The target was a multi-ubiquitin domain-containing protein from Pseudomonadota.

Target sequence: MGDKQNGHQETYFFFVGGKKYETDQPVLTGLQIKARVADWDSSHDLVLEGRGNDPDRLIGDDERVPLDKDKGPLRFSSAPKASFG

Starting nanobody, numbered sequentially along the chain: QVQLQESGGGLVQPGGSLRLSCAASGSISSNTVMGWYRQVPGKERELVATILGPGPLDFADSARGRFTISRGNAKNTVYLQMNNLKPEDTAVYYCWSLDLSGGSPGTWGQGTQVTVSS

The predicted pose of the binder on its target:
């Protein structure tokens, strides 16, 4: 009967500019990630850093980003908009 | 630039409720994220809840299900309704805003103390 409907959730981790952040949400949008960074510069874009030889990728404000534990925490950075077309 | 003024903090018993208000002076665009962070002495400020436009954007795990965030009709005031308060909710609560069309860091209010204690 519903004793365990909405219990404990796993903790997910990600990095922005080398600083670690935690959330109980398995997916965040780009805007939600930016809003977690208290001193975010709104003229900058959120960049998901590529792994190995994969290229870095711009993350849109409305883009949903899974925080997948299987590959380790995702790493983000801040870049001026003109630098990352 | 926006100036933010919080009100509604105070002393409350565990299980009680408080409603925080944040009034913004100046122009608030439709692309402005507003919300609340809190800080316990010796710790970094942590997100509590944010809102964009008429709807909530995000909540901290500790706030989800107990707190709600809303915006007044004039769009210059944001409310944080805090229910079922616990001693670990004791902190200074800061209103915060980030204008996504700006080009500067977000703006902080002066803070309002919330103390949850018997």
């Amino acid at each position: 009967m519903g004793d365990k409907q909405n219990g404990h959730q796993e903790t997910y981790f990600f990095f922005v500019g080398g600083k670690k952040y935690e959330t109980d949400q398995p997916v965040l949008t780009g805007l939600q990630i930016k809003a977690r960074v208290a001193d975010w510069d709104s003229s900058h874009d959120l960049v998901l850093e590529g792994r190995g030889n994969d290229p870095d990728r711009l993350i849109g404000d409305d883009e949903r980003v899974p925080l997948d534990k299987d590959k380790g925490p995702l790493r983000f950075s801040s870049a001026p908009k003109a630098s990352f077309g | 630039q926006v100036q933010l003024q919080e009100s509604g903090g105070g002393l409350v018993q565990p299980g009680g409720s408080l409603r925080l208000s944040c009034a913004a002076s100046g122009s608030i665009s439709s692309n402005t994220v507003m919300g609340w962070y809190r800080q316990v002495p010796g710790k970094e400020r942590e997100l509590v809840a944010t809102i964009l436009g008429p709807g909530p954007l995000d909540f901290a795990d500790s706030a989800r299900g107990r707190f709600t965030i809303s915006r007044g009709n004039a769009k210059n005031t944001v409310y944080l309704q805090m229910n079922n308060l616990k001693p670990e909710d004791t902190a200074v609560y800061y209103c915060w805003s980030l204008d996504l069309s700006g080009g500067s860091p977000g703006t902080w209010g002066q803070g309002t103390q919330v103390t949850v204690s018997s």

All structures and binding effects described here were predicted by computation, and none was measured in the laboratory.

The first design made the substitution L57F in the binder's CDR2. The starting nanobody had no reliable pose, so no contacts could be assigned to L57. With L57F in place, the target was predicted to be engaged less well than by the starting design. The pose remained uncertain and offered no explanation.

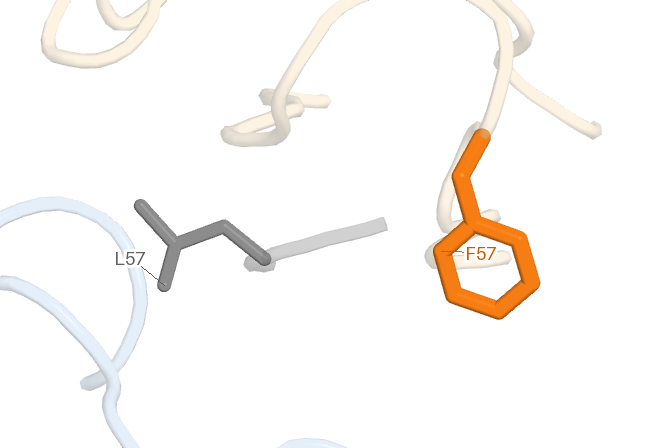
L57F, with the old binder laid onto the new pose and no target residue near enough to draw; close-ups show old side chains in gray, new ones in orange and target residues in blue. Here and below, any dashes link polar atoms that lie close in one sampled model; the discussion ignores those that don't recur across predictions.

G102S added a small polar side chain at a CDR3 position with no established contacts. Once it was made, the modelled interaction with the target was essentially preserved. No dependable pose emerged, and the starting design was retained.

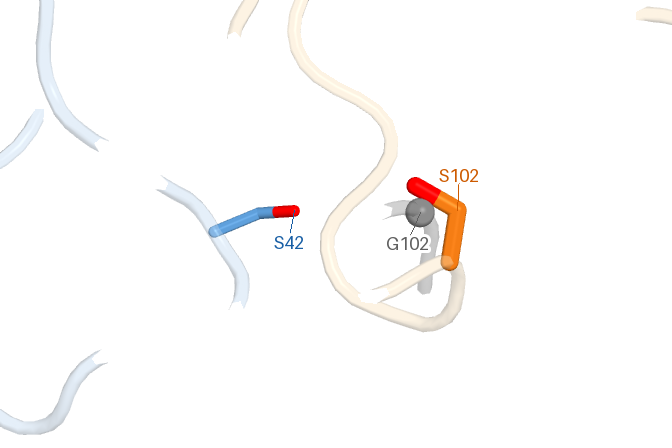
G102S beside target S42.

G102D placed an acidic side chain at the same site. The predicted consequence for complex formation was a loss. Since serine had been tolerated, the charge or size of aspartate may have been responsible, although there was no settled pose to confirm this.

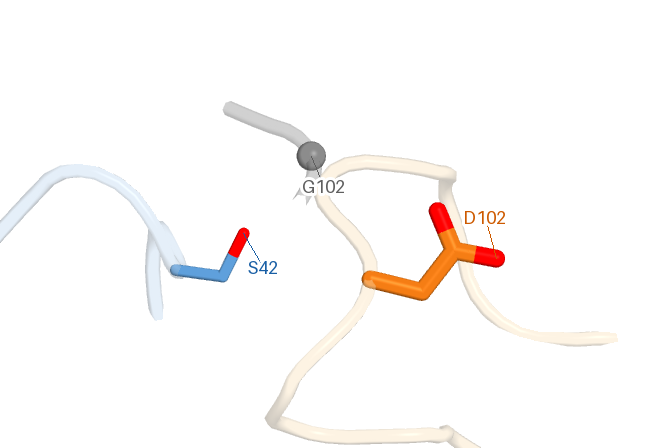
G102D beside target S42.

G103D replaced the neighboring glycine, whose contacts were also unknown. This variant was predicted to be less able to bind than the starting design. Its placement stayed unresolved, leaving the cause open.

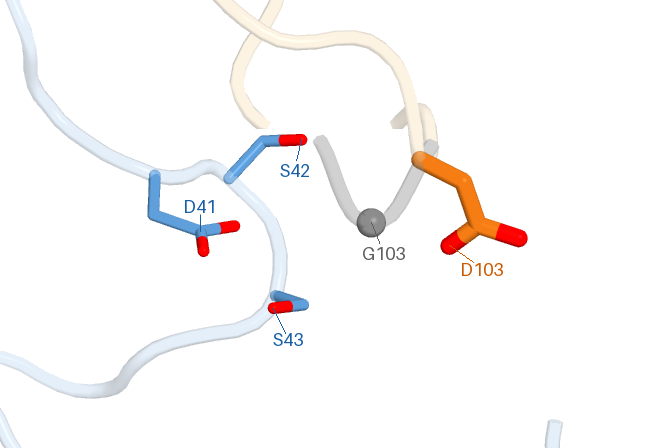
G103D with target D41, S42 and S43.

D58Y exchanged a CDR2 aspartate, as yet without assigned partners, for an aromatic residue. Predicted affinity stood below that of the starting design. Again there were no trustworthy contacts to interpret.

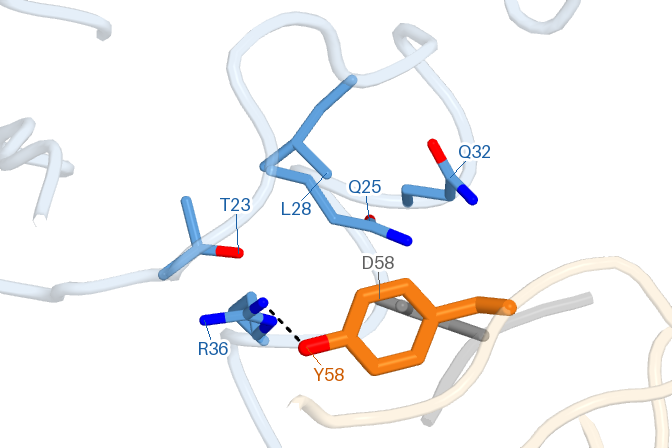
D58Y with target T23, Q25, L28, Q32 and R36.

P54D replaced a CDR2 proline with no defined contacts. With it in place, the target was predicted to be engaged better, and this became the best design so far. The complex now had a defined pose, yet D54 made no consistent contact with the target. The effect may have been indirect, perhaps because removing proline let the loop take a more suitable shape.

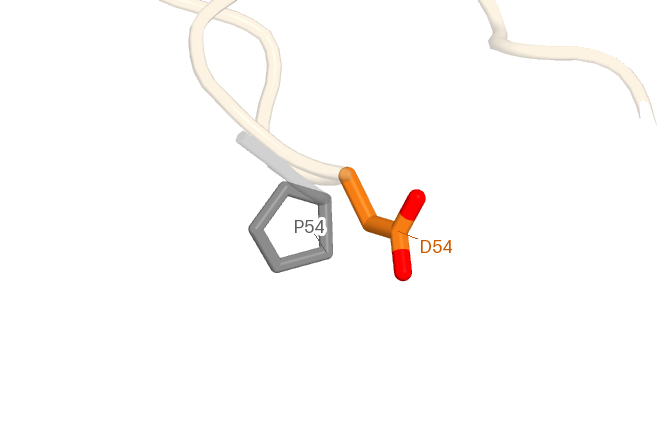
P54D, with no target residue near enough to draw.

D58F was made on the P54D design, in which binder D58 formed a salt bridge with target R36. The modelled interaction was severely undermined, and the pose became uncertain. Phenylalanine cannot form that salt bridge, and neither can the tyrosine tried earlier, which suggested that this position needed its negative charge.

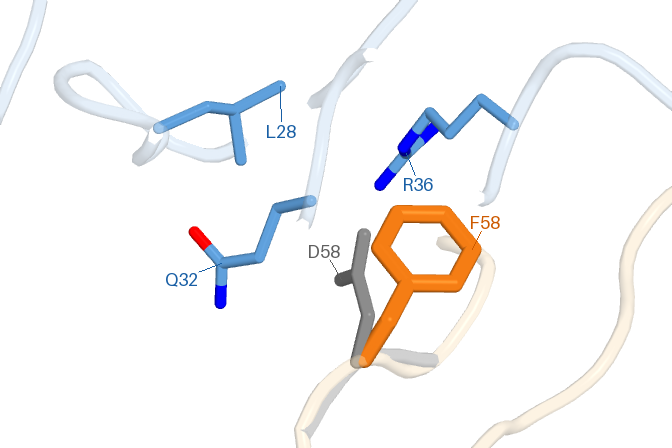
D58F laid onto the earlier design's pose, with target L28, Q32 and R36.

L52Y enlarged a CDR2 residue that only grazed target L31. The predicted consequence for complex formation was a large gain, and P54D/L52Y became the best design so far. Binder Y52 packed against target L31. Its longer, flat side chain probably reached across a gap and covered hydrophobic surface that leucine had left exposed.

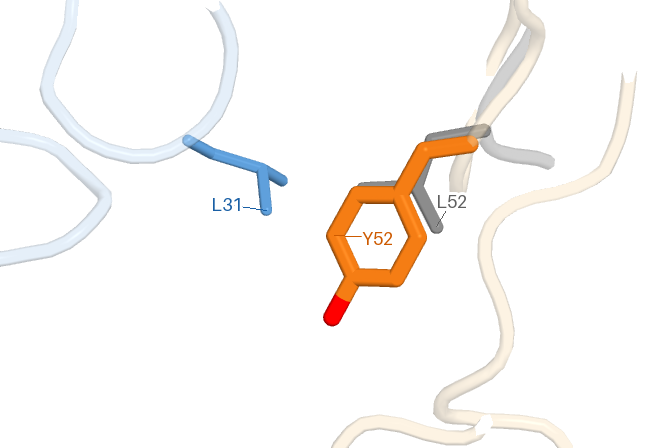
L52Y beside target L31.

L57M altered a CDR2 leucine that now lay against target L31 and Q32, with its backbone hydrogen-bonded to Q32. The variant was predicted to be far less able to bind than the best design so far, and it had no reliable pose. Methionine is also hydrophobic, but it is unbranched and more flexible. Together with L57F, this suggested that leucine's shape mattered here.

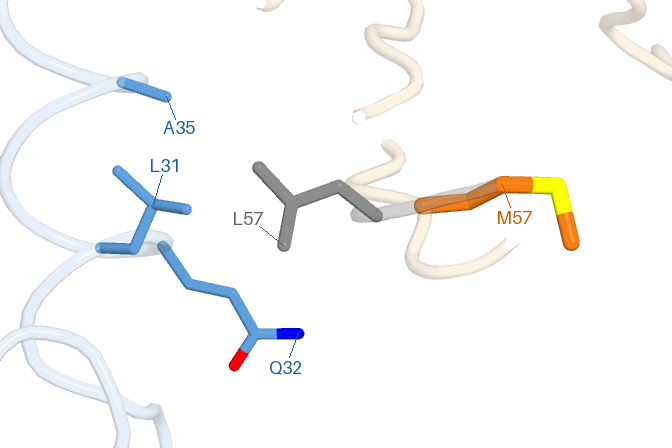
L57M laid onto the earlier design's pose, with target L31, Q32 and A35.

W96S removed a large ring system at the base of CDR3 that rested on target A35. Predicted affinity stood far below that of the best design so far, and the binder could no longer be placed with confidence. Serine presumably left a void over the small alanine side chain, and it may also have given the loop less support.

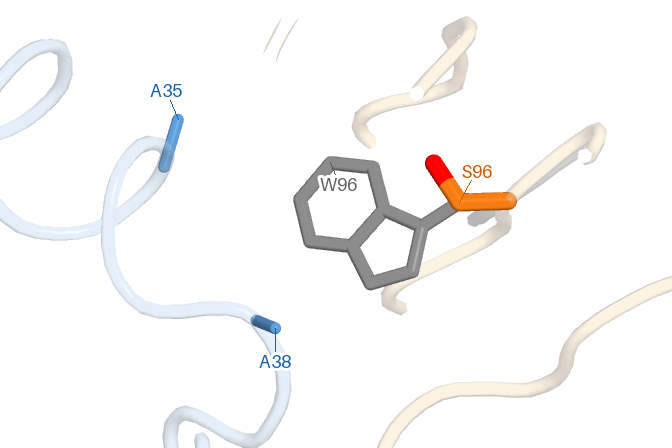
W96S with target A35 and A38.

S104R changed a CDR3 serine whose backbone was hydrogen-bonded to target S42. With it in place, the target was predicted to be engaged better, making P54D/L52Y/S104R the best design so far. Binder R104 kept the bonds to S42 and added one from its backbone to target D41. Positive charge may have suited this acidic loop, but no salt bridge appeared, so the gain could also have come from better backbone positioning.

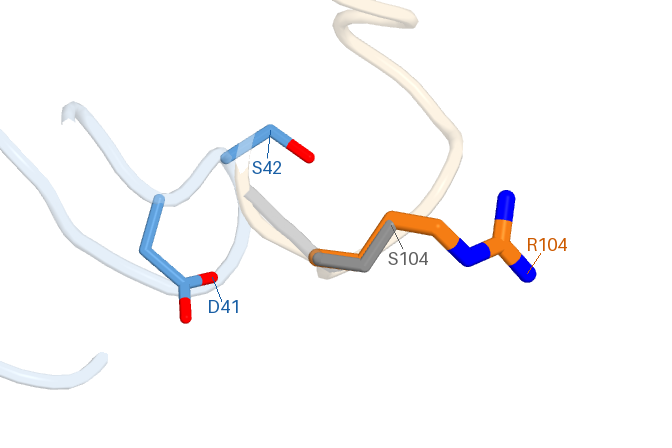
S104R with target D41 and S42.

L57T returned to the binder leucine that contacted target L31 and Q32. Once it was made, the modelled interaction was greatly weakened, and no dependable pose remained. Threonine is shorter and more polar, and probably could not supply the same packing. Aromatic, flexible and small replacements had thus all been disfavored, consistent with a close fit around leucine.

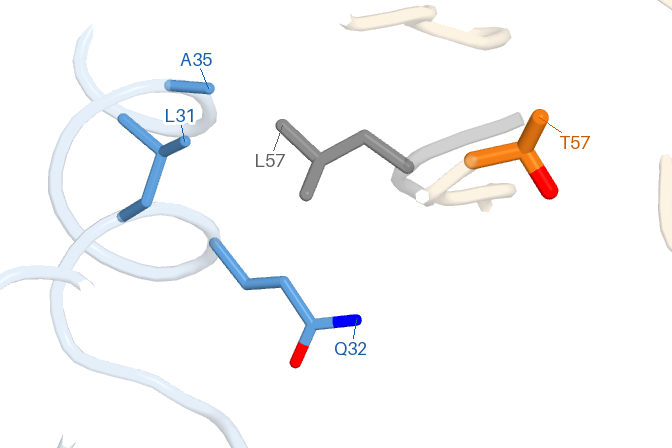
L57T laid onto the earlier design's pose, with target L31, Q32 and A35.

G103D was tested again, now in a design where the glycine's backbone was hydrogen-bonded to target S42. The predicted consequence was a loss relative to the best design so far. Binder D103 merely brushed target D41, S42 and S43. Binder G102 gained a backbone bond to S42, but binder R104 lost its bond to D41. Repulsion from target D41 or reduced loop flexibility could account for both tests of this substitution.

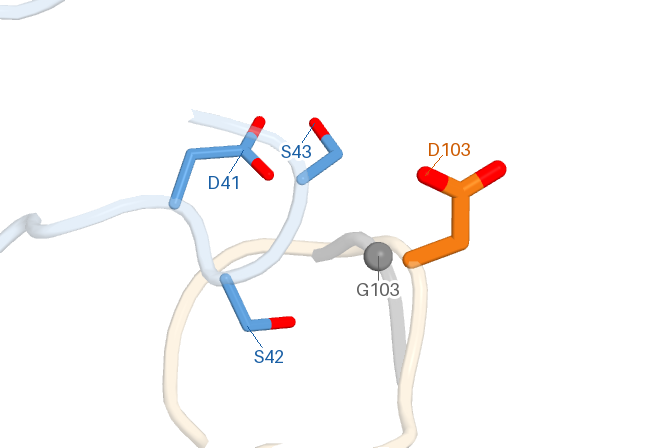
G103D in the P54D/L52Y/S104R background, with target D41, S42 and S43.

D99H replaced a CDR3 aspartate that also bonded to target S42 through its backbone. The variant was predicted to be about as able to bind as the best design so far, and it was not carried forward. Binder H99 kept the bond, and binder G102 added a backbone bond to the same serine. The side chain probably mattered little because the main chain made the contact.

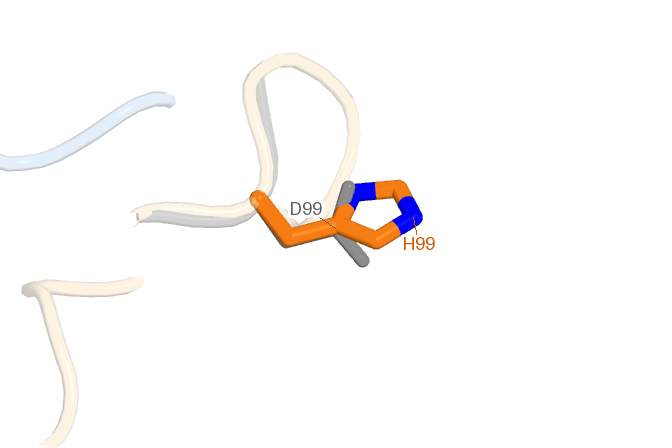
D99H, with no target residue near enough to draw.

L98F enlarged a CDR3 leucine that sat against target W40. Predicted affinity stood far below that of the best design so far. Binder F98 touched target W40, D41 and S42, but contacts disappeared elsewhere: binder Y37 lost its hydrogen bond to the target A38 backbone, binder D58 its packing on target Q32, and binder R104 its bond to target D41. The ring apparently pushed the partners out of alignment, costing more than its extra contact returned.

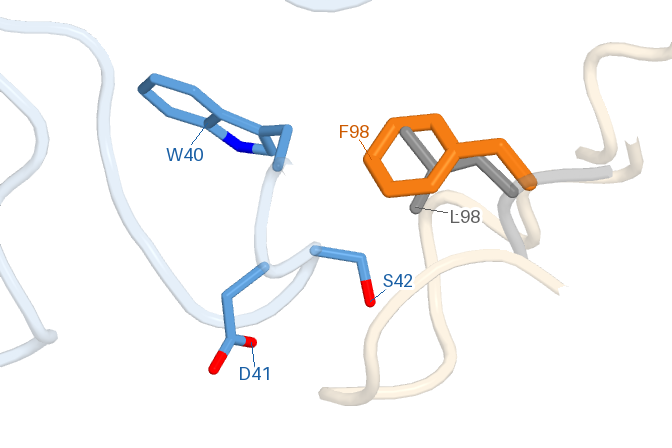
L98F with target W40, D41 and S42.

V33Y introduced an aromatic side chain in CDR1, where valine packed against target L31. With it in place, the target was predicted to be engaged far less well than by the best design so far, and the pose became unreliable. Tyrosine was probably too bulky for a site where binder Y52 and L57 already met the same target leucine.

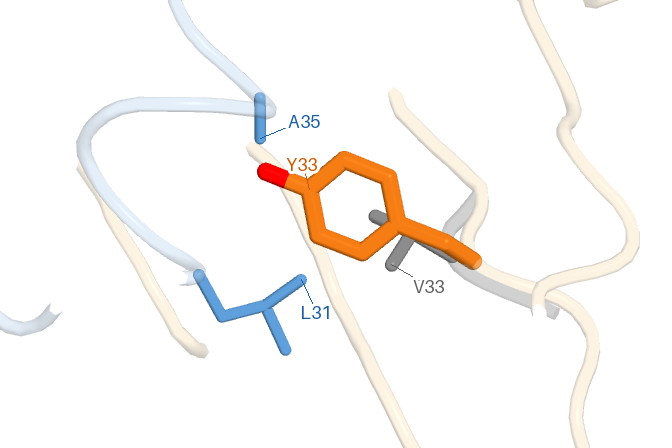
V33Y laid onto the earlier design's pose, with target L31 and A35.

V33I added a single carbon to that valine next to target L31. Once it was made, the modelled interaction was undermined, though less than by tyrosine. Binder I33 still packed on L31, and binder L98 gained contact with target S42, but the bond from binder R104 to target D41 was lost. Even this small increase in volume seemed to shift CDR3, and valine was retained.

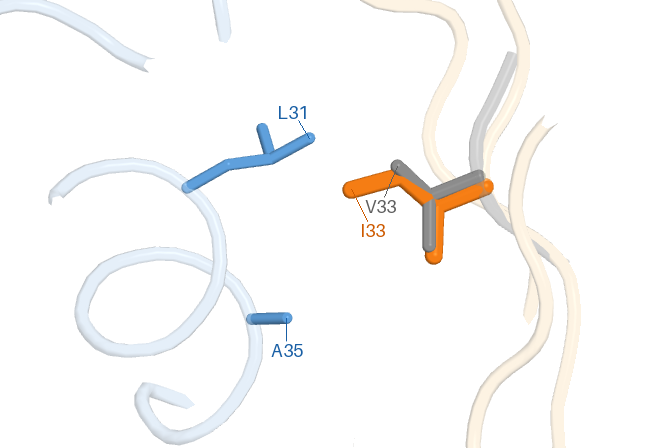
V33I with target L31 and A35.

The best design overall was P54D/L52Y/S104R. It had a confidently modelled interface and was predicted to bind far better than the starting nanobody.

Final sequence: QVQLQESGGGLVQPGGSLRLSCAASGSISSNTVMGWYRQVPGKERELVATIYGDGPLDFADSARGRFTISRGNAKNTVYLQMNNLKPEDTAVYYCWSLDLSGGRPGTWGQGTQVTVSS

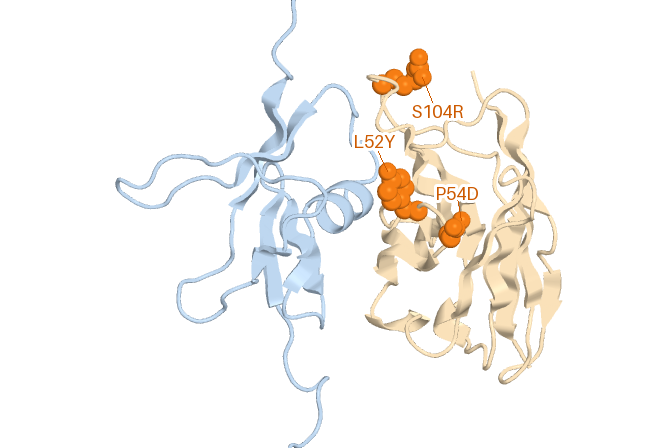
The whole final complex, with the target in pale blue, the binder in pale orange and the side chains that differ from the start as orange spheres.

The predictions favored closely fitted hydrophobic packing on the target helix bearing L31, Q32 and A35. Target L31 was covered by binder V33, Y52, L57 and L100, with an aromatic ring preferred at 52, leucine at 57 and the small valine at 33. A large side chain at binder 96 was favored over target A35, and leucine at 98 against target W40. Target R36 called for an acidic partner at binder 58.

Along the target loop from W40 to S42, the predictions favored a CDR3 able to offer backbone hydrogen bonds, with glycine at 103 and arginine at 104, while positions 99 and 102 allowed some variation. Aspartate was preferred to proline at binder 54 despite making no steady contact. The framework also contributed in the model, although these positions were not varied: binder Y37 bonded to the backbone of target A35, R36 and A38, and binder E44 and R64 formed salt bridges with target K19 and D24, respectively.

The changes to avoid, according to the predictions, were extra bulk at binder 33 or 98, reshaping the leucine at 57, shrinking 96, removing the charge at 58, and placing aspartate at 102 or 103.